# Side-chain replacements in a nanobody against a Cellulomonas YbjN domain protein

The target was a YbjN domain-containing protein from Cellulomonas, possibly a single domain of it. The site consisted largely of helices and loops, and mixed aromatic, small and charged residues.

Target sequence: MPPDTIPTDEVPMSTDAPEHELHPFAMSRVGARLDEHGDAYQVDGEGNLIGQWDAHLFRFFSLGNDGEVLQIRGRWARELPRSEFGAVLFAANGWADNVIWPKIYVRVEDDIVRVYTEHSVDYTHGVTDAQLDLHIRCGLGASLGFFQALDEQYPADE

Starting nanobody (VHH) sequence: QVKLEESGGGLVQAGGSLRLSCAASGSISRIFAMGWFRQAPGKEREFVADIFPGGSFKYYADSVKGRFTIYRDNYKNTVYLQMNSLKPEDTAVYYCNALVAGRPSQYWGQGTQVTVSS

Backbone model:
């Protein structure tokens, strides 16, 4: 398939700006976006990116059979005793009922209540730099907004 | 509903400074990012800067890094854009934007004109 094997960069959108051209997804592009914005992060042994925003832990995963799915997973910095599970779950459900994202779930892990968010986007057909920036802003920002609401409800010195 | 009200635009000489303000009101509890976009005549609207809740995380377009500073006053729900070392190519209508974890998920201000003369 010589002429049809190499799409010309996923047929550029009708724009002259380079940030509007479709390119294959890769975690290195997420790293480049974070670098350009001055965000601190580490790369783990599996190639995932790990960082903290407002003390909350965030991991960036490349999922799917071909690594085509970006998942931004947040973990709320507070850890509460198991006795708080019902109250935290109720608060999380109330938030989730009123928003379009992020995905929210609450777990009990070794008698500790932990709260997670996920923001996932399928890039099977590529993504522009502008879209990737927006999706990272949404994944981080929506999660941080939710975690800030939890921080206000569960202040650290309670 | 969220309302965004910009102010601070105007005419300034190249090399000068302006400070834009955007005050958010209404159902503001679900705002998770506020920032600025701009649109010059004949151009597409472009990202300038934004700031996330609860911290100092800030993002800037390459064309404004080192010259523009975004910051917020959490008590007033107001975001500011300090624009220094202004160039004629910074001439545009500047729009405040808020990302909201709700429906609708974005809100825009009416825009404020910034004109940088040489």
């Amino acid at each position: 398939m010589p002429p049809d094997t190499i799409p010309t960069d996923e047929v550029p959108m009708s724009t002259d700006a380079p940030e509007h051209e479709l390119h294959p997804f890769a975690m290195s592009r997420v790293g480049a976006r974070l670098d350009e914005h001055g965000d601190a992060y580490q790369v783990d042994g599996e190639g995932n990116l790990i960082g903290q925003w407002d003390a909350h832990l965030f991991r960036f995963f490349s999922l799917g059979n071909d690594g085509e799915v970006l998942q931004i997973r947040g973990r709320w910095a507070r850890e509460l005793p198991r006795s708080e599970f019902g109250a935290v779950l109720f608060a999380a459900n109330g938030w989730a009922d009123n928003v379009i994202w992020p995905k929210i779930y609450v777990r009990v892990e070794d008698d500790i209540v932990r709260v997670y968010t996920e923001h996932s986007v399928d890039y099977t057909h590529g993504v522009t730099d502008a879209q990737l920036d927006l999706h990272i802003r949404c994944g981080l920002g929506a999660s941080l907004g939710f975690f800030q609401a939890l921080d206000e409800q569960y202040p650290a010195d309670e | 509903q969220v309302k965004l009200e910009e102010s601070g635009g105007g005419l300034v000489q190249a090399g000068g400074s302006l400070r834009l303000s955007c005050a958010a009101s209404g159902s503001i509890s679900r705002i998770f990012a506020m920032g600025w976009f701009r649109q010059a005549p004949g151009k597409e609207r472009e990202f300038v800067a934004d700031i996330f809740p609860g911290g100092s995380f800030k993002y800037y377009a390459d064309s404004v890094k080192g010259r523009f500073t975004i910051y917020r006053d959490n008590y007033k729900n107001t975001v500011y854009l300090q624009m220094n070392s202004l160039k004629p190519e910074d001439t545009a209508v500047y729009y405040c934007n808020a990302l909201v974890a709700g429906r609708p998920s974005q809100y825009w201000g009416q825009g404020t004109q910034v004109t940088v003369s040489s």

All structures and outcomes here were computed, not measured. Numbering is sequential along each chain and follows no antibody scheme, and residues belong to the binder unless marked as the target's. Each step was made on, and compared with, the parent sequence, meaning the best design up to that point.

Step 1. Tyrosine was put in place of Ala101 and glutamate in place of Gln106, both in CDR3. The starting nanobody had no reliable pose, so the old contacts were unknown. The variant was predicted to bind more weakly than the parent sequence and was dropped. It too lacked a dependable pose, leaving the decline unexplained.

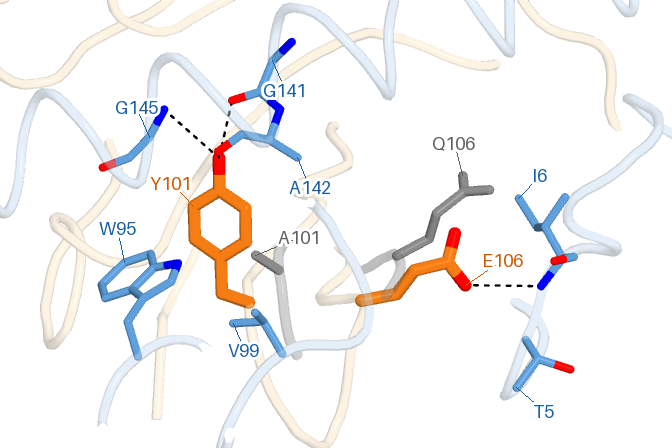
Tyrosine in place of Ala101 and glutamate in place of Gln106, with old side chains gray, new ones orange, and target residues, including Trp95, Val99 and Ala142, blue. These views use one predicted model apiece and draw its polar contacts as dashes; some don't hold up in repeat predictions, and the text doesn't count them.

Step 2. The same two replacements were joined by glutamine in place of Met34 in CDR1, whose contacts were also unknown. The combination appeared to hurt modelled binding, and the starting sequence was retained. No trustworthy pose emerged to suggest why.

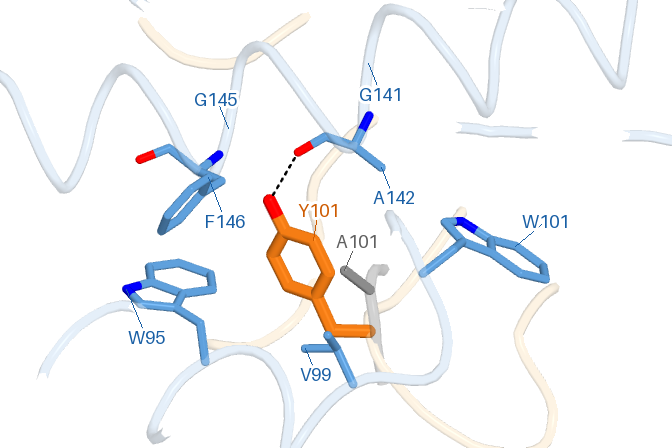
Tyrosine in place of Ala101, with target Trp95, Val99 and Trp101.

Step 3. Serine in place of Phe57 in CDR2 was paired with tyrosine in place of Ala101, again without known earlier contacts. The predicted hold on the target became far tighter, and this variant became the parent sequence. In the now defined pose, Ser57 hydrogen-bonded to target Asp54. Tyr101 lay against target Trp95, Val99 and Ala142 and hydrogen-bonded to the backbone of target Ala142 and Phe146. A hydroxyl-tipped ring plausibly suited this nonpolar patch with accessible backbone, but Tyr101 had also been in both unsuccessful variants, so neither replacement could be credited alone.

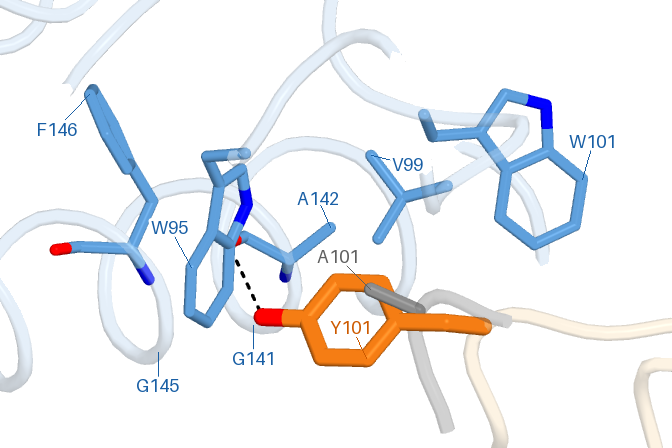
Tyrosine in place of Ala101, with target Trp95, Val99, Ala142 and Phe146.

Step 4. Arginine was put in place of Gly55 (CDR2), which had no steady contact, and serine in place of Leu99 (CDR3), which rested on target Leu134, Arg137 and Cys138. The computed outcome was a steep decline in binding, and the variant was discarded. The pose became uncertain, perhaps because serine left that helical surface uncovered or because arginine crowded CDR2.

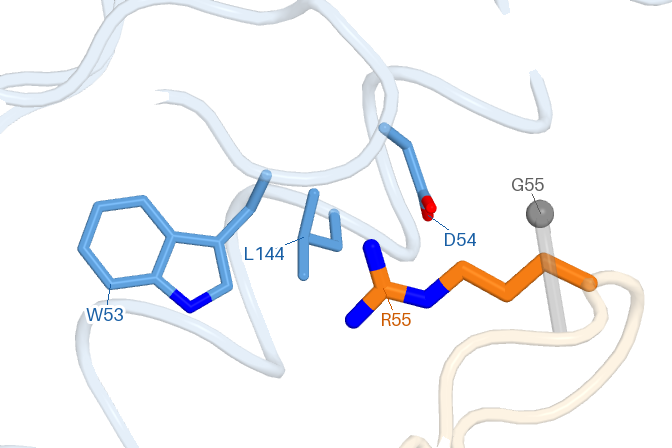
Arginine in place of Gly55, with the variant laid onto the earlier pose beside target Trp53, Asp54 and Leu144.

Step 5. Tyrosine was tried in place of Ser57, a partner of target Asp54, with glycine in place of Tyr101, which contacted target Trp95, Val99 and Ala142. Predicted recognition of the target was far poorer, so the parent sequence stood. No reliable pose remained. Glycine removed the ring and its hydroxyl, while restoring aromatic bulk at position 57 may also have interfered.

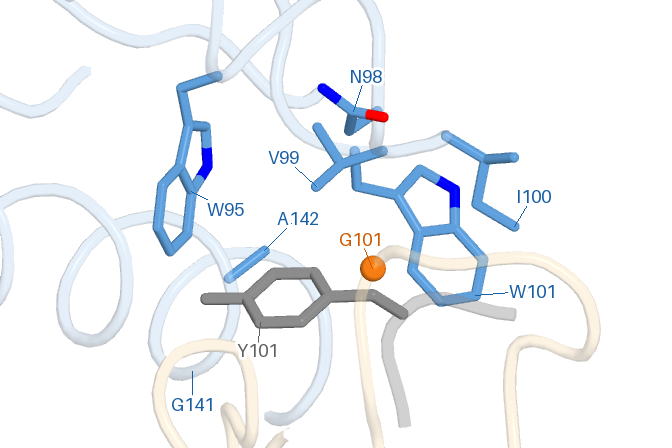
Glycine in place of Tyr101, with target Trp95, Val99 and Ala142.

Step 6. Glutamine went in place of Arg30 (CDR1), which hydrogen-bonded to the backbone of target Asn98, and threonine in place of Tyr101, which lay against target Trp95. The pair produced much looser modelled binding and was not kept. The variant could not be placed with confidence, possibly because the shorter side chains no longer reached the target backbone.

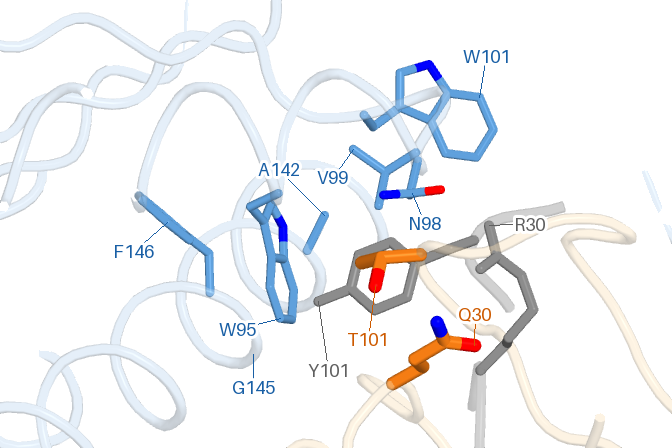
Threonine in place of Tyr101 and glutamine in place of Arg30, with target Trp95, Asn98 and Ala142.

Step 7. Tryptophan was put in place of both Phe32 (CDR1) and Tyr101, and isoleucine in place of Asp50 (CDR2). Phe32 had covered target Trp101, Cys138, Gly141 and Ala142, next to the patch held by Tyr101. Asp50 had formed a hydrogen bond with target His37 and a salt bridge with target Arg137. The variant was expected to bind far more weakly and was set aside. Its pose was unresolved, and either the lost charge pair or the larger rings could have been responsible.

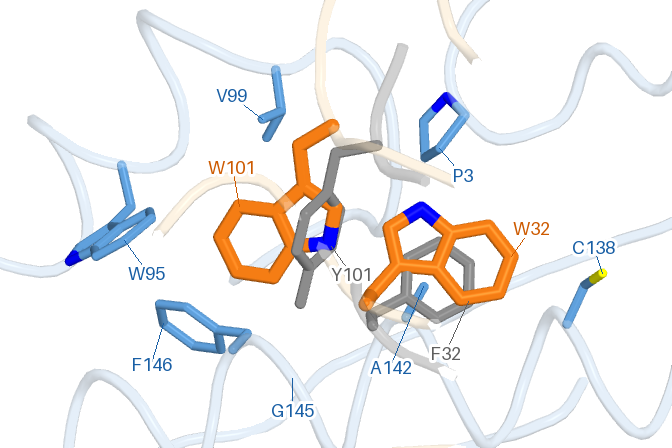
Tryptophan in place of Tyr101 and Phe32, with target Trp95, Cys138 and Ala142.

Step 8. Alanine went in place of Pro53 (CDR2), asparagine in place of Ser57 and tryptophan in place of Leu99. The old residues had touched target Gly145, target Asp54 and the surface around target Leu134, respectively. The set appeared to hurt predicted binding severely and was dropped. With no dependable pose, crowding by tryptophan was only one possible cause.

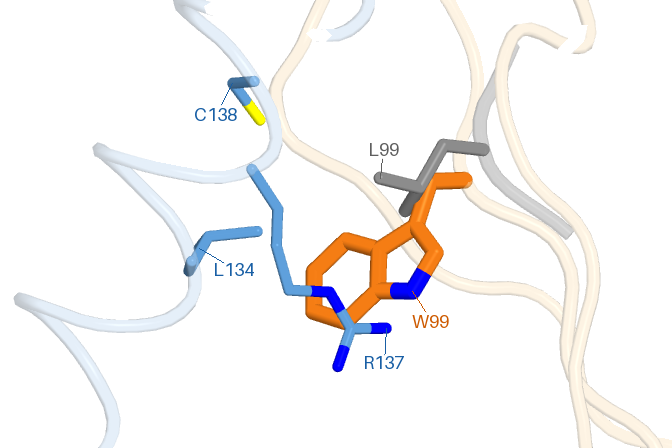
Tryptophan in place of Leu99, with target Leu134, Arg137 and Cys138.

Step 9. In CDR3, asparagine was put in place of Gly102 and glutamate in place of Gln106, which had grazed target Ile100 and Leu134, respectively. The modelled hold was tighter, and both were carried forward. The new residues made the same faint contacts, which did not explain the gain. Glu106 had appeared in the losing variants of steps 1 and 2, so any benefit from it may have depended on context.

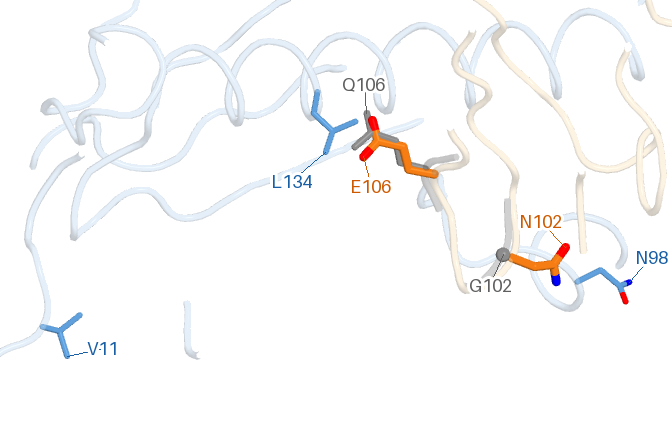
Glutamate in place of Gln106 and asparagine in place of Gly102, with target Val11, Asn98 and Leu134.

Step 10. Asparagine in place of Pro53 was combined with proline in place of Gly54 in CDR2. Pro53 had lain against target Leu144, Gly145 and Gln148, and Gly54 had brushed the last of these. The outcome was a large predicted decline, leaving the parent sequence unchanged. The pose was no longer reliable, possibly because moving the rigid proline reshaped the loop.

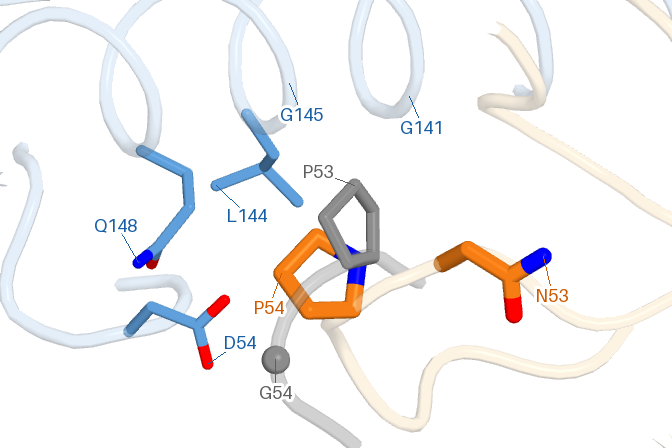
Asparagine in place of Pro53 and proline in place of Gly54, with target Leu144, Gly145 and Gln148.

Step 11. Serine was tried in place of Gly54 and histidine in place of Val100 (CDR3), which had only skimmed target Gln148 and Trp101, respectively. Computed recognition was poorer, and the pair was not kept. Ser54 hydrogen-bonded to target Asp54 and His100 remained peripheral, but Phe52 lost its packing against target His37. That loss may have outweighed the new bond.

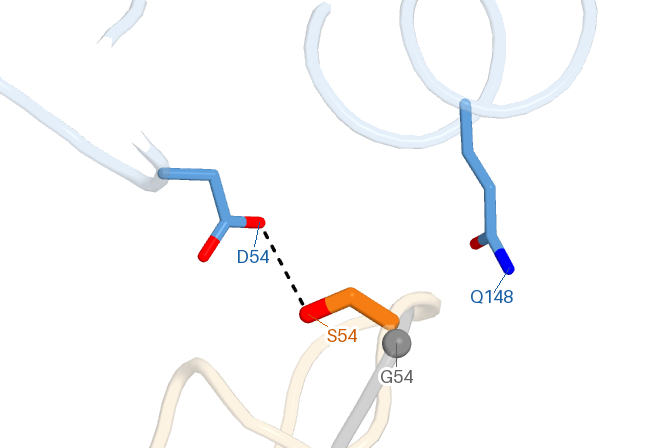
Serine in place of Gly54, with target Asp54 and Gln148.

Step 12. Tyrosine went in place of Phe32, which covered the surface around target Gly141, and asparagine in place of Ser57, which bonded to target Asp54. Together they produced looser predicted binding and were discarded. Both preserved the old contacts, while Tyr32 added a hydrogen bond to target Trp101 and Asn57 leaned on target Trp53. However, Asp50 and Phe52 lost their contacts with target His37, a likely source of the decline.

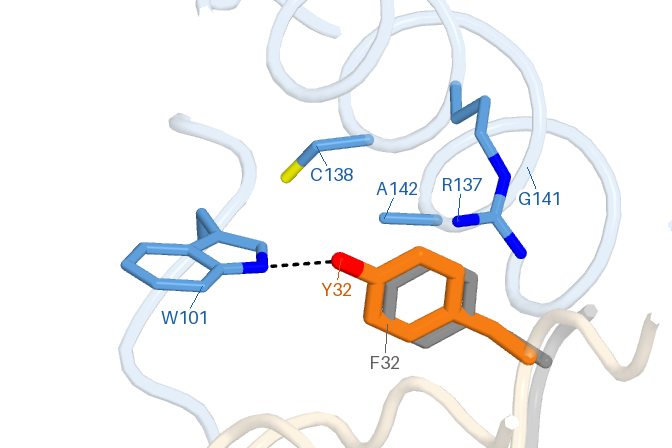
Tyrosine in place of Phe32, with target Trp101, Cys138, Gly141 and Ala142.

Step 13. Glutamine was put in place of Asp50, the partner of target His37 and Arg137, and lysine in place of Asn102, which lightly touched target Ile100. The variant was predicted to bind far more weakly and was dropped. It had no settled pose. Neutral glutamine could not preserve the salt bridge, a plausible cause consistent with step 7, although lysine may have contributed.

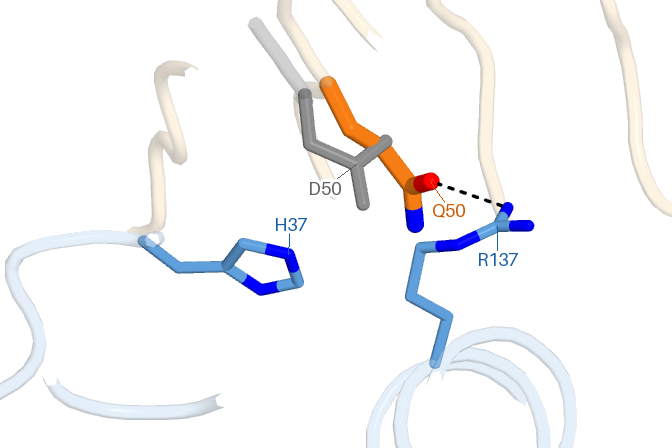
Glutamine in place of Asp50, with target His37 and Arg137.

Step 14. Glutamine went in place of Met34, and serine in place of both Gly54 and Gly55. Met34 had grazed target Arg137, Gly54 had grazed target Gln148, and Gly55 had no steady partner. The set appeared to hurt modelled binding greatly, and the parent sequence stood. Ser54 engaged target Gly145 and Gln148, Ser55 hydrogen-bonded to target Asp54, and Gln34 stayed marginal. Asp50 and Phe52 again lost target His37, suggesting that the new bonds came at the expense of more valuable contacts.

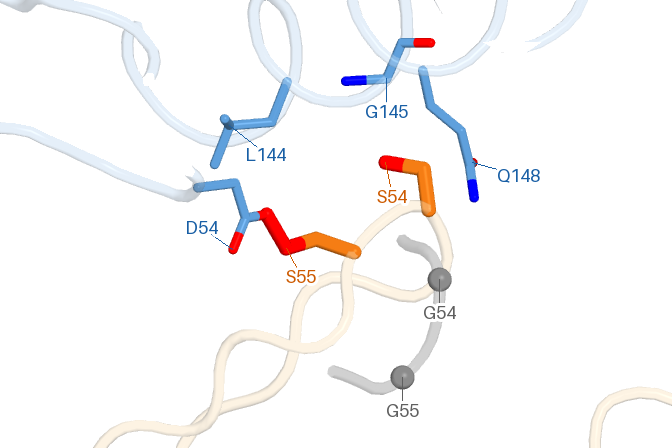
Serine in place of Gly54 and Gly55, with the old binder laid onto the new pose beside target Asp54, Gly145 and Gln148.

Step 15. Arginine was tried in place of Phe32 and lysine in place of Pro53, which had both rested on the helix bearing target Gly141 and Gly145. The predicted hold was far looser, and neither was kept. No reliable pose was found. Long, charged side chains were probably ill suited to this largely nonpolar surface near target Arg137.

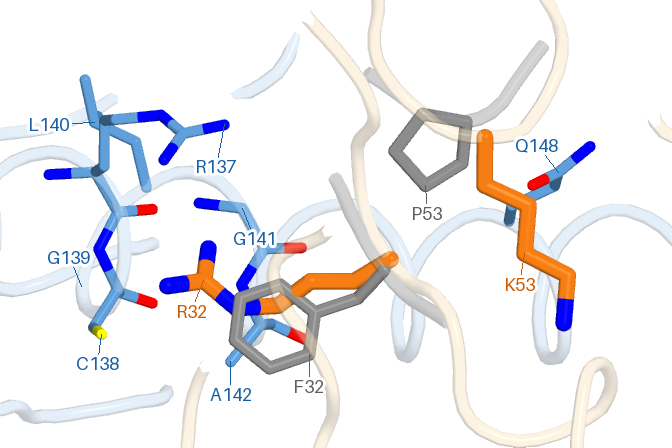
Arginine in place of Phe32 and lysine in place of Pro53, with the variant laid onto the earlier pose beside target Arg137, Gly141 and Gln148.

Step 16. Serine was put in place of Gly55, aspartate in place of Ser56 (CDR2) and histidine in place of Val100. Gly55 had lacked a steady contact, Ser56 had hydrogen-bonded to target Asp54, and Val100 had brushed target Trp101. The computed outcome was a large improvement, giving a new parent sequence. Ser55 took over the bond to target Asp54, while Asp56 and His100 made only faint contacts. Pro53 lost its packing against target Leu144 and Gly145, and Tyr59 its hydrogen bond to target Trp53. Unlike in steps 11 and 14, which also used His100 or Ser55, the contacts with target His37 survived. This may have helped, but the contacts did not explain so large a gain.

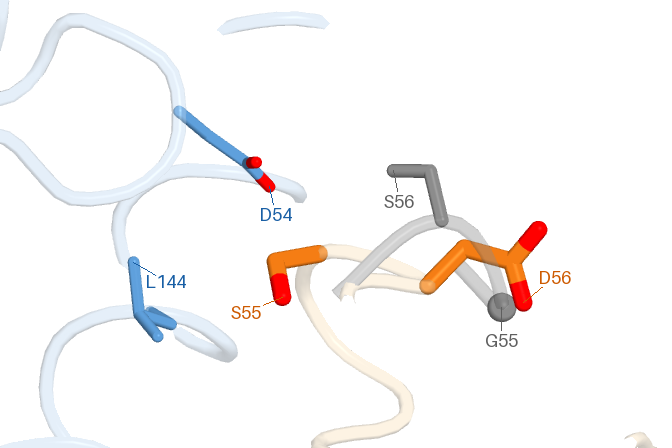
Serine in place of Gly55 and aspartate in place of Ser56, with the old binder laid onto the new pose beside target Asp54 and Leu144.

Step 17. Asparagine went in place of Arg30, histidine in place of Tyr101 and lysine in place of Arg103 (CDR3). Arg30 had bonded to the backbone of target Asn98, Tyr101 had occupied the patch at target Trp95, and Arg103 had skimmed target Ile100. Predicted recognition was far poorer, and the variant was discarded. The pose became uncertain, perhaps because, as in step 6, shorter residues at positions 30 and 101 missed their partners.

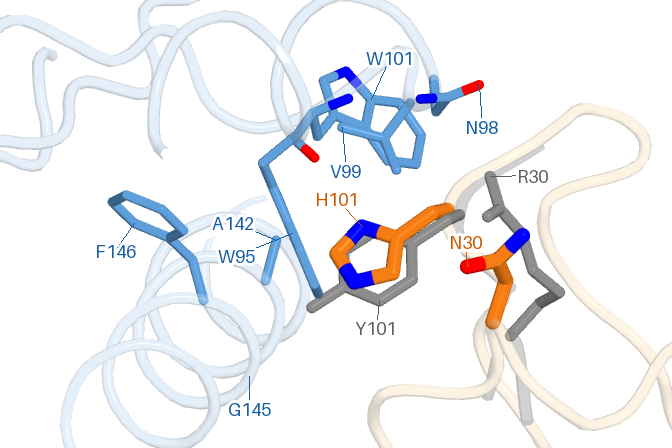
Histidine in place of Tyr101 and asparagine in place of Arg30, with target Trp95, Asn98 and Ala142.

The best design came from step 16. It had a confidently modelled interface and was predicted to bind far better than the start, from which it differed by Ser55, Asp56, Ser57, His100, Tyr101, Asn102 and Glu106.

Final sequence: QVKLEESGGGLVQAGGSLRLSCAASGSISRIFAMGWFRQAPGKEREFVADIFPGSDSKYYADSVKGRFTIYRDNYKNTVYLQMNSLKPEDTAVYYCNALHYNRPSEYWGQGTQVTVSS

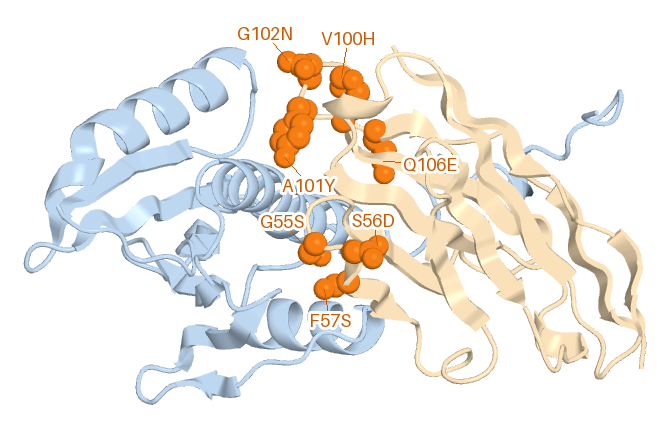
The final complex, with the target pale blue, the binder pale orange and side chains that differ from the start as orange spheres.

Because replacements always came in groups, preferences at single positions remained inferences. The predictions favored tyrosine at position 101, against target Trp95, Val99 and Ala142, with nonpolar Phe32 and Leu99 along the helix bearing target Cys138. They also favored acidic Asp50 and aromatic Phe52 at target His37 and Arg137, supported by framework Phe47 and Phe37. Arg30 supplied a long donor to the backbone of target Asn98, and the preferred CDR2 offered serine to target Asp54 while keeping binder Pro53 and Gly54.

The predictions disfavored variants that replaced Tyr101, neutralized Asp50, shortened Arg30, changed the size of Leu99, returned an aromatic ring to position 57, or put positive charges at positions 32 and 53. They also disfavored extra hydrogen bonds whenever contact with target His37 was lost alongside them.